Designing a minibinder against a Streptomyces DNA primase/polymerase domain

The surface covered by the binder was a largely helical patch of alanines and larger nonpolar side chains, bordered by charged residues. It belonged to a DNA primase/polymerase bifunctional N-terminal domain-containing protein from Streptomyces, and the binder was a 93-residue minibinder. All structures were modelled, and the effects on binding were computed from those models rather than measured.

Target sequence: MPTNALPWTLPADCSVRMLPAGRWWDAVHVPRALGEHALRLLGDATGAVIDDPGGKRLAWLVEPGAADLWDMSRLPRVELRGSATFIYVPGVDRTEGPGVHWRVPLAPGRYLTEPAFLLAVLQMATRVAR

Starting binder sequence: EKFDRAFQEFLKIMERFLDQIEEEFEDLKDEDSDDEEKKDLKDFAQDLYEIFLPLFPRYPKKGKGSDSSGGVSISRIAKVLEKFRDLIEELSQ

This is the structural model for those sequences.
Amino acid sequence: MPTNALPWTLPADCSVRMLPAGRWWDAVHVPRALGEHALRLLGDATGAVIDDPGGKRLAWLVEPGAADLWDMSRLPRVELRGSATFIYVPGVDRTEGPGVHWRVPLAPGRYLTEPAFLLAVLQMATRVAR
Amino acid sequence: EKFDRAFQEFLKIMERFLDQIEEEFEDLKDEDSDDEEKKDLKDFAQDLYEIFLPLFPRYPKKGKGSDSSGGVSISRIAKVLEKFRDLIEELSQ
């Protein structure tokens, strides 16, 4: 990669930092069981995914504001983190636990997930779980 | 580009979802099915259709020589959307 393609500063070490949501991305926090299924459905279409073992959640990054119009009543226990919130973001090299780490590592040009793809697989995964 | 590849992978997801919905619909046709079950399947198919429909105009255009499957085909996605619409109409009967 000729230059850092990320529009935001990410720790290069294994440390975890709190970063503001709503500037470079919003975060979609998904309960682990639902998120594992969604990840399988997304396959290679997924962007980067943060794993929080303590909270039993997976988090996807999407374009800021992209999930604002989602019907959250169809997605129980899915939480959107946007402006006025912070999330824990692991350093680029932190790809295993314990603690917050990248389940799907950052890749150049593929850290965001297309919001429509994510919404569709979350709805399908929710249907299967009922 | 990376967007085009992501659409190729998502098209597979769309087709898988359609197959699942068609299978559920066939199960409902063979029994004295509850109207609530039919409505639930119709609502789900409609929800997915509405998510997929706006993606159609975002496809990179491919010339008629894209038979080597180098990217997402507009005709292939239009075909999947048509199948969703037909299924939703059948579920509305």
């Amino acid at each position: 990669m000729p230059t850092n393609a990320l529009p935001w500063t990410l720790p290069a070490d294994c440390s975890v930092r709190m970063l503001p949501a709503g500037r470079w991305w919003d975060a979609v926090h998904v309960p682990r069981a639902l998120g594992e299924h969604a990840l399988r459905l997304l396959g290679d279409a997924t962007g980067a995914v943060i794993d929080d073992p303590g909270g039993k959640r997976l988090a996807w990054l999407v374009e800021p504001g992209a999930a604002d119009l989602w019907d959250m009543s169809r997605l129980p226990r899915v939480e959107l983190r946007g402006s006025a919130t912070f999330i824990y973001v692991p350093g680029v090299d932190r790809t295993e636990g314990p603690g917050v780490h990248w389940r799907v590592p950052l890749a150049p040009g593929r850290y965001l997930t297309e919001p429509a793809f994510l919404l569709a697989v979350l709805q399908m995964a929710t249907r299967v779980a009922r | 580009e990376k967007f085009d590849r992501a659409f190729q992978e998502f098209l597979k997801i769309m087709e898988r979802f359609l197959d699942q919905i068609e299978e559920e619909f066939e199960d409902l046709k063979d029994e004295d099915s509850d109207d609530e079950e039919k409505k639930d399947l119709k609502d789900f198919a409609q929800d997915l259709y509405e998510i997929f429909l706006p993606l159609f105009p975002r496809y990179p255009k491919k010339g008629k020589g894209s038979d080597s499957s180098g990217g997402v085909s507009i005709s292939r996605i239009a075909k999947v959307l048509e199948k969703f619409r037909d299924l939703i109409e059948e579920l509305s009967q």

At the start, the binder's first helix laid Phe10, Ile13 and Phe17 against target residues including Leu41, Leu42, Phe117 and Met124. Its second helix covered the target's Ala116 to Arg127 stretch with Phe44, Leu48, Ile51, Phe52 and Leu55. Each mutant below carried one or two swaps in the binder and was compared with the running best, initially this starting design.

1. F17M was predicted to strengthen binding. In the first helix, Phe17 had rested against the target's Leu41, Ala120, Val121 and Met124. Methionine kept all but Leu41, while the binder's Arg5 lost its salt bridge to target Asp44. The gain may have come from a flexible nonpolar chain fitting this patch more easily than a rigid ring. The mutant became the running best.

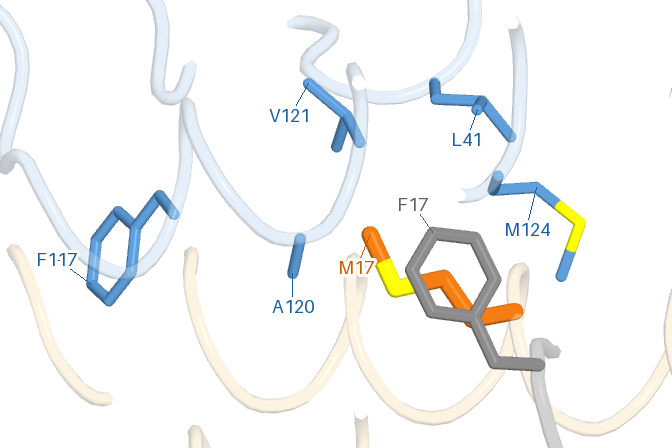
F17M near target Leu41, Phe117, Ala120, Val121 and Met124, with the old side chain gray, the new one orange and target residues blue. Each close-up shows one of several predicted models, with close polar atoms joined by dashes; a bond that most other predictions lack is treated as absent in the text.

2. With K12R and E24Q, both in the first helix, the mutant was expected to be a stronger binder. Position 12 had no lasting target contact before or after, while position 24 traded a salt bridge to target Arg127 for a hydrogen bond. Elsewhere, binder Glu9 paired with target Arg110, binder Arg16 hydrogen-bonded to the backbone of target Leu42, and Met17 reached target Leu41. Neither swap could be credited alone, and both were carried forward.

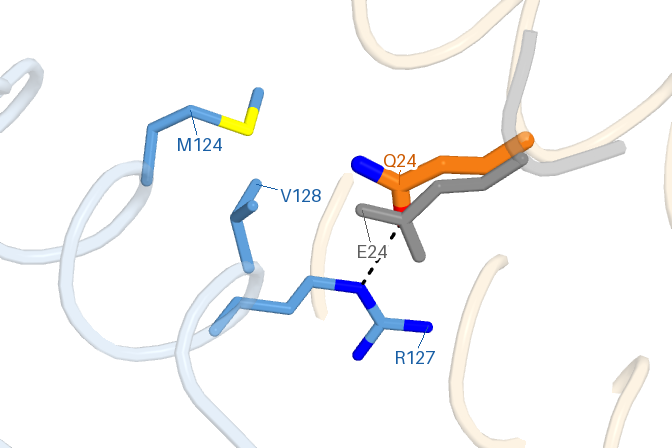
E24Q beside target Met124, Arg127 and Val128.

3. K39Q was predicted to weaken binding greatly. Neither lysine nor glutamine at this second-helix position held on to the target, so the contacts did not explain the result. The swap was dropped.

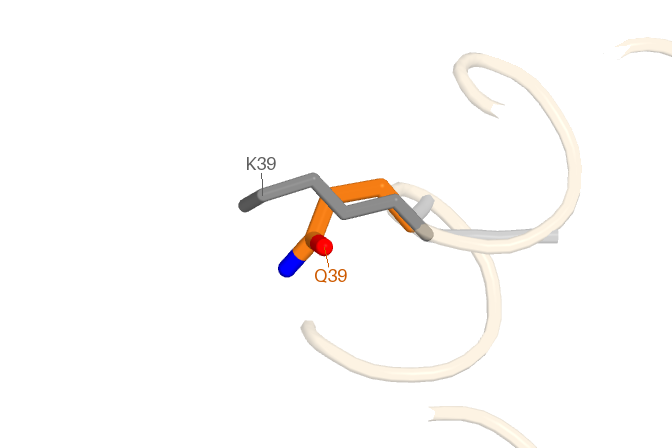
K39Q, with no target residue near enough to show.

4. F84M gave what was expected to be a much weaker binder. Position 84, in the third helix, engaged the target with neither side chain. Yet binder Arg16 lost its hydrogen bond to target Leu42, Leu55 left target Phe117, and Glu9 came against the like-charged target Asp44. The ring may have supported the binder's fold, and it was retained.

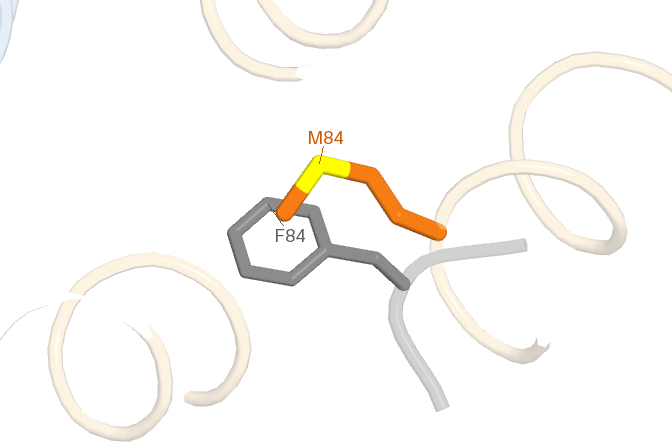
F84M, with no target residue in range.

5. Q20T was predicted to weaken binding. Both side chains touched target Met124 from the first helix, but nearby contacts suffered. Binder Glu9 lost target Arg110 and approached Asp44, Ile13 left target Ala45, and Arg16 lost a hydrogen bond to the backbone of target Leu41. Threonine, branched close to the backbone and less suited to helices, may have disturbed this one. Gln20 stayed.

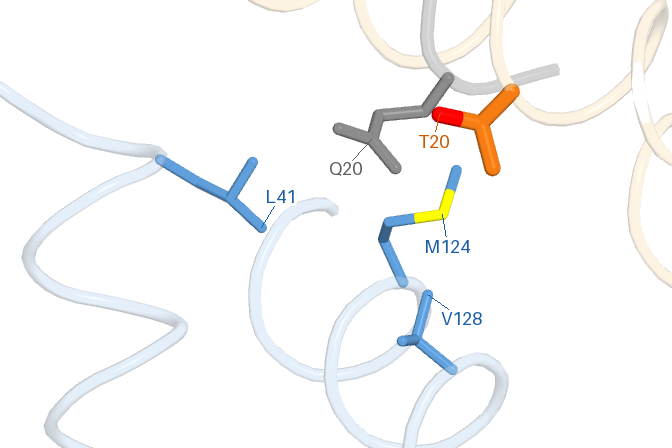
Q20T beside target Leu41, Met124 and Val128.

6. The Y59R mutant was expected to be a far weaker binder. Tyr59, in a binder loop, had only grazed target Phe117, and arginine made no persistent contact. So slight a loss hardly explained the outcome, and the tyrosine may have mattered more to the binder's own structure. It was kept.

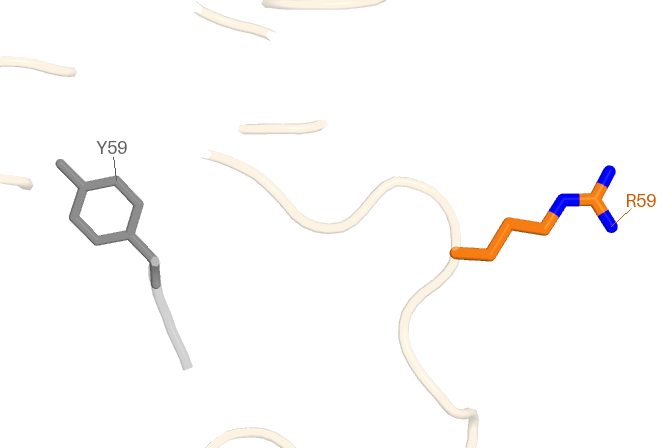
Y59R, with the old binder overlaid on the new pose and no target residue close enough to draw.

7. Together, E37D and D40E in the second helix were predicted to weaken binding severely. Glu37 had made no regular target contact, whereas Asp40 had formed salt bridges with target Arg127 and Arg130. Both swaps preserved charge, yet the mutant could not be placed reliably on the target. Their effects could not be separated here, and neither was adopted.

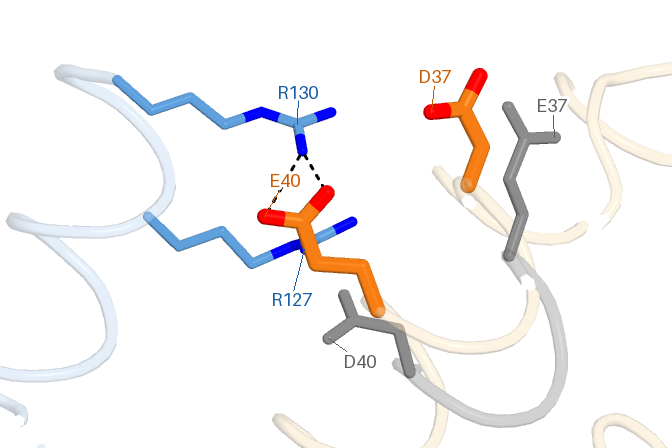
D40E and E37D, shown with target Arg127 and Arg130.

8. M17F, which restored the original ring, was expected to give a much weaker binder. Met17 had been nestled among target Leu41, Ala120, Val121 and Met124, and with phenylalanine the binding position became uncertain. This agreed with the first mutant in favoring methionine, which remained.

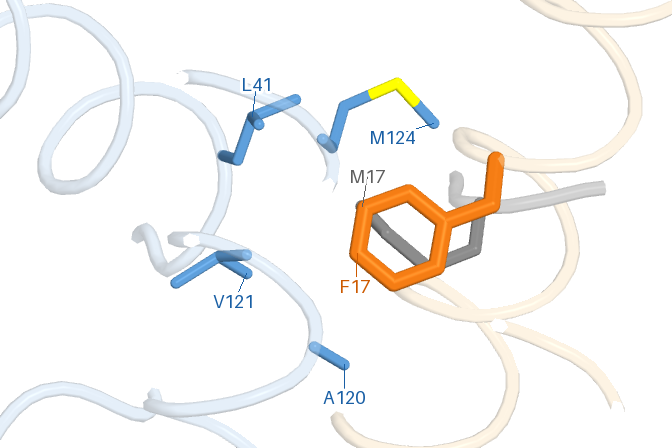
M17F among target Leu41, Ala120, Val121 and Met124.

9. F44Q was predicted to weaken binding sharply. From the second helix, Phe44 had lain across target Gln123, Met124 and Arg127. The glutamine mutant yielded no trustworthy complex, plausibly because a polar amide could not replace that broad nonpolar face. Phe44 was kept.

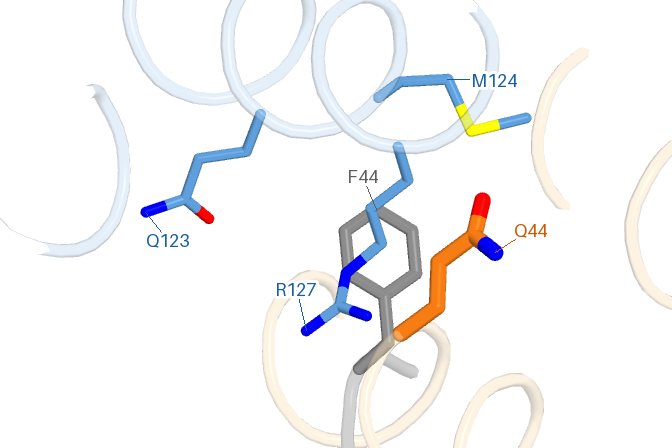
F44Q beside target Gln123, Met124 and Arg127.

10. Combining F44L with Y59R produced a mutant expected to be a far weaker binder. Leu44 still met target Met124 and Arg127 but not Gln123, and Arg59 lacked the tyrosine's light touch on target Phe117. Target Arg127 lost its bonds to binder Gln24 and Asp40 and paired with Asp47 instead. Binder Ile21 reached target Met124, while Met17 left Leu41. Because Y59R alone had carried a large penalty, leucine's own effect remained unknown. Both swaps were discarded.

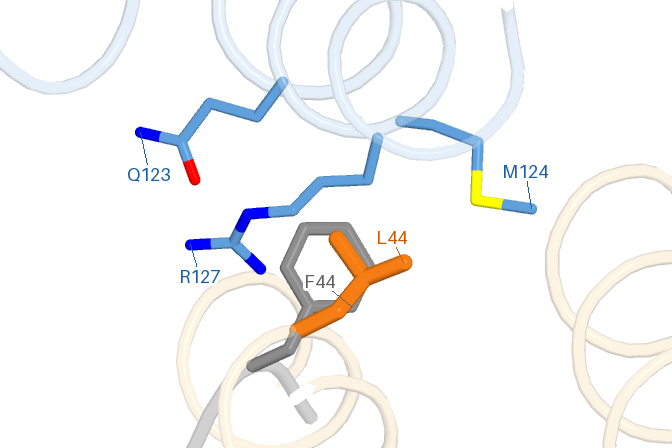
F44L next to target Gln123, Met124 and Arg127.

11. R5W was predicted to weaken binding substantially. Arg5, early in the first helix, had sat near the like-charged target Arg110, and tryptophan leaned against that residue instead. However, binder Glu9 lost its salt bridge to Arg110, and Ile13 lost target Leu42. The bulky ring apparently cost more than relieving the repulsion gained, and Arg5 stayed.

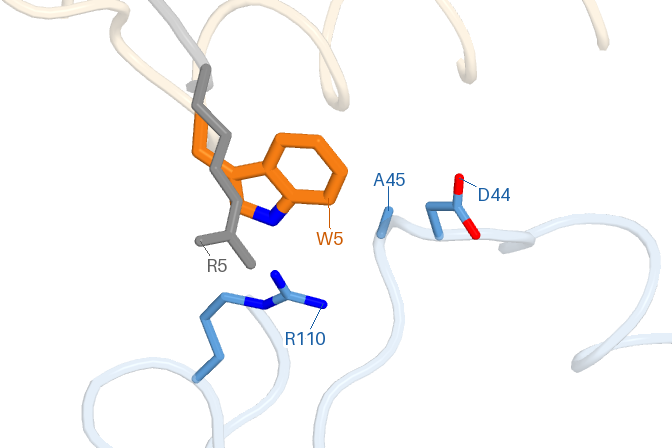
R5W near target Asp44, Ala45 and Arg110.

12. D40E on its own was expected to make a much weaker binder. Aspartate had bridged target Arg127 and Arg130, whereas the glutamate mutant had no dependable placement. This swap was therefore enough to produce a drop like that of mutant 7, suggesting that side-chain length mattered as well as charge. It was not kept.

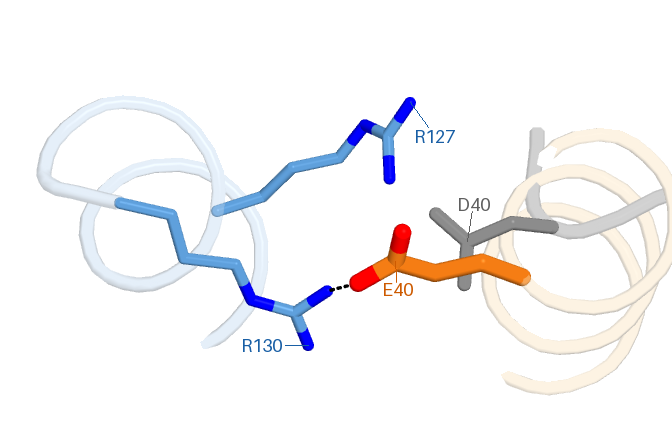
D40E facing target Arg127 and Arg130.

13. The pair E37D and I51V was predicted to weaken binding greatly. Glu37 had lacked a stable target partner, while Ile51, also in the second helix, had covered target Ala116, Leu119 and Ala120. The mutant's position on the target was unresolved. Valine may have been too small for this patch, but neither swap was tested alone. Both were dropped.

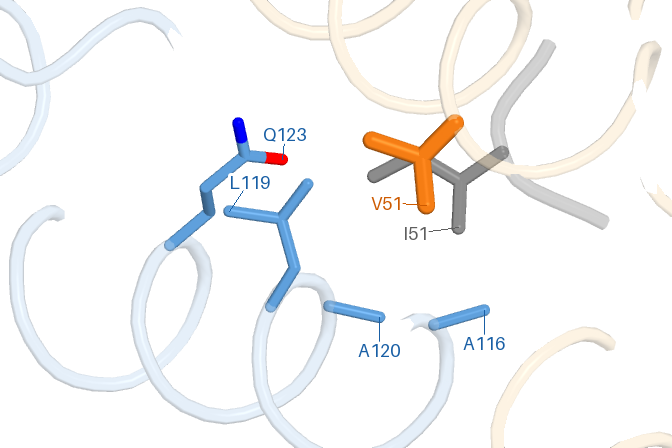
I51V beside target Ala116, Leu119, Ala120 and Gln123.

14. F10W was expected to yield a far weaker binder. Both rings rested on target Phe117 from the first helix, so the contacts offered no explanation, although the larger ring may have been hard to accommodate. Phe10 was retained.

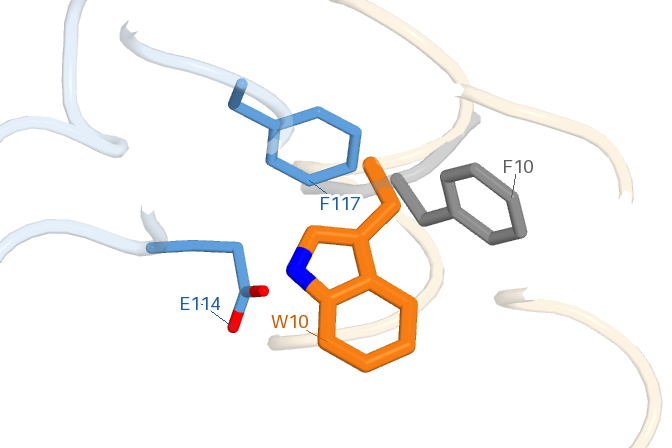
F10W near target Glu114 and Phe117.

15. R76Q was predicted to strengthen binding. Neither side chain at this third-helix position stayed in touch with the target, and the only contact change was that binder Met17 left target Ala120. That did not account for the gain, which may have arisen indirectly through the binder's fold or charge. This mutant became the running best.

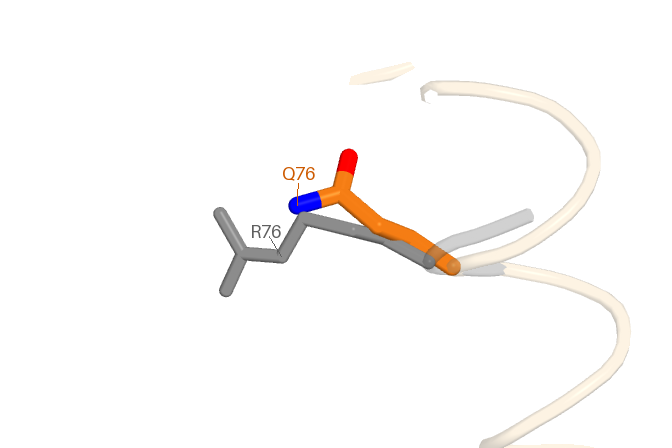
R76Q, with no target residue close enough to appear.

16. Y59R, now alongside Gln76, was again expected to be a much weaker binder. This time neither tyrosine nor arginine had a lasting target contact, and binder Met17 regained target Ala120. The repeated penalty pointed to a role for Tyr59 within the binder, and it stayed.

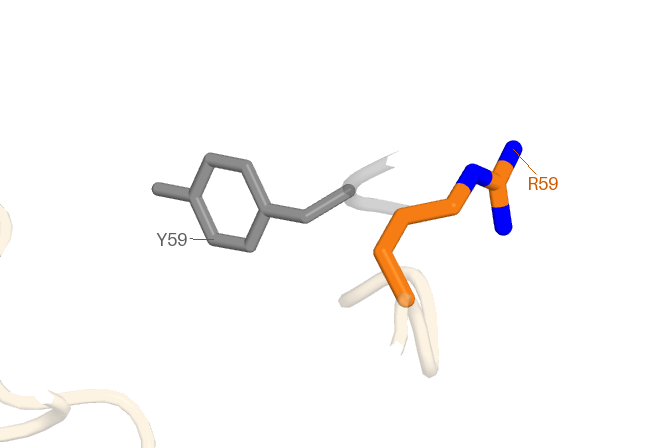
Y59R, with no target residue within drawing distance.

17. S33L was predicted to weaken binding severely. Ser33, in the loop between the first two helices, had no regular target partner, yet the leucine mutant could not be positioned with any certainty. The contacts gave no reason, though the loop may have needed a small polar residue. Serine was kept.

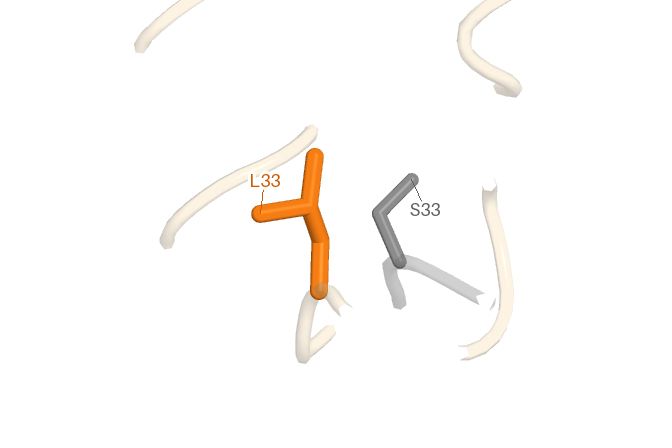
S33L, with no neighboring target residue to display.

18. D40E in the new running best was also expected to give a far weaker binder. Glutamate kept the salt bridge to target Arg130 but lost the one to Arg127. The shorter aspartate seemed better placed to engage both arginines, and it remained.

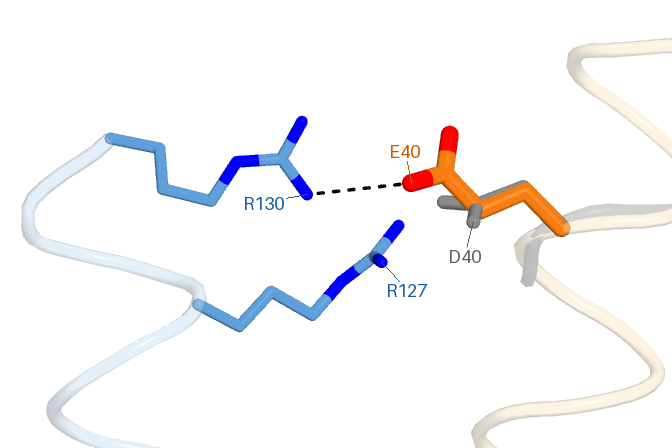
D40E alongside target Arg127 and Arg130.

19. I13L was predicted to leave binding about the same. In the first helix, Ile13 had touched target Leu42, Ala45 and Phe117, and leucine kept only Phe117. Meanwhile binder Glu9 met target Asp44 and Met17 regained target Ala120, perhaps offsetting the losses. The running best was unchanged.

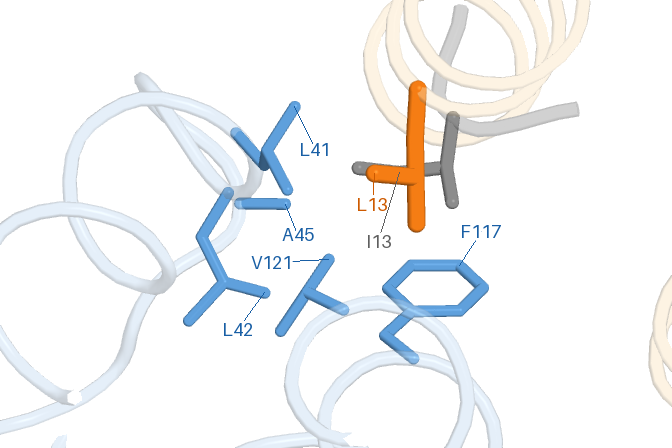
I13L among target Leu41, Leu42, Ala45, Phe117 and Val121.

The best design overall was mutant 15, carrying K12R, F17M, E24Q and R76Q. Its interface was modelled with confidence, and it was expected to be a far stronger binder than the starting design.

Final binder sequence: EKFDRAFQEFLRIMERMLDQIEEQFEDLKDEDSDDEEKKDLKDFAQDLYEIFLPLFPRYPKKGKGSDSSGGVSISQIAKVLEKFRDLIEELSQ

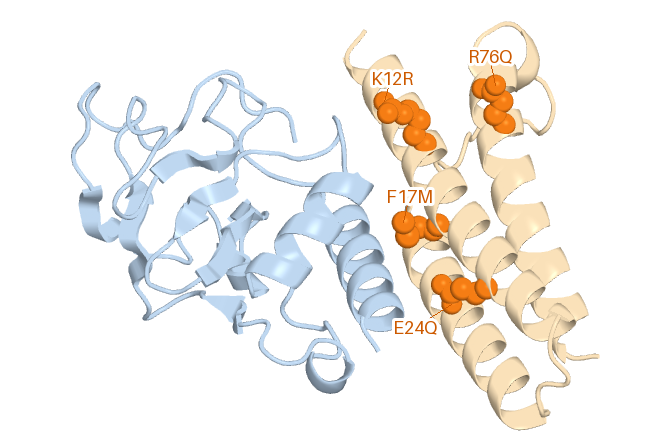
The whole final complex, with the target pale blue, the binder pale orange and side chains that differ from the start as orange spheres.

For this target, the predictions favored a closely fitted nonpolar center. In the binder's first helix, that meant methionine at 17 against target Leu41, Val121 and Met124, phenylalanine at 10 against Phe117, and isoleucine or leucine at 13. In the second, it meant the ring of Phe44 over target Gln123, Met124 and Arg127. Binder Leu48, Ile51, Phe52 and Leu55 covered the patch around target Ala116 and Ala120, though none was varied alone.

At the rim, the predictions favored aspartate at binder position 40, facing target Arg127 and Arg130, and glutamine at 20. Binder Gln24, Asp47 and Arg16 supplied further polar links, to target Arg127, Arg74 and the Leu41–Leu42 backbone respectively, but their separate worth was untested.

The predictions argued against tryptophan at binder positions 5 and 10, phenylalanine at 17, threonine at 20, glutamate at 40 and glutamine at 44. Away from the interface, they favored glutamine at 76 and keeping Ser33, Lys39, Tyr59 and Phe84, so lacking a target contact did not make a residue safe to swap.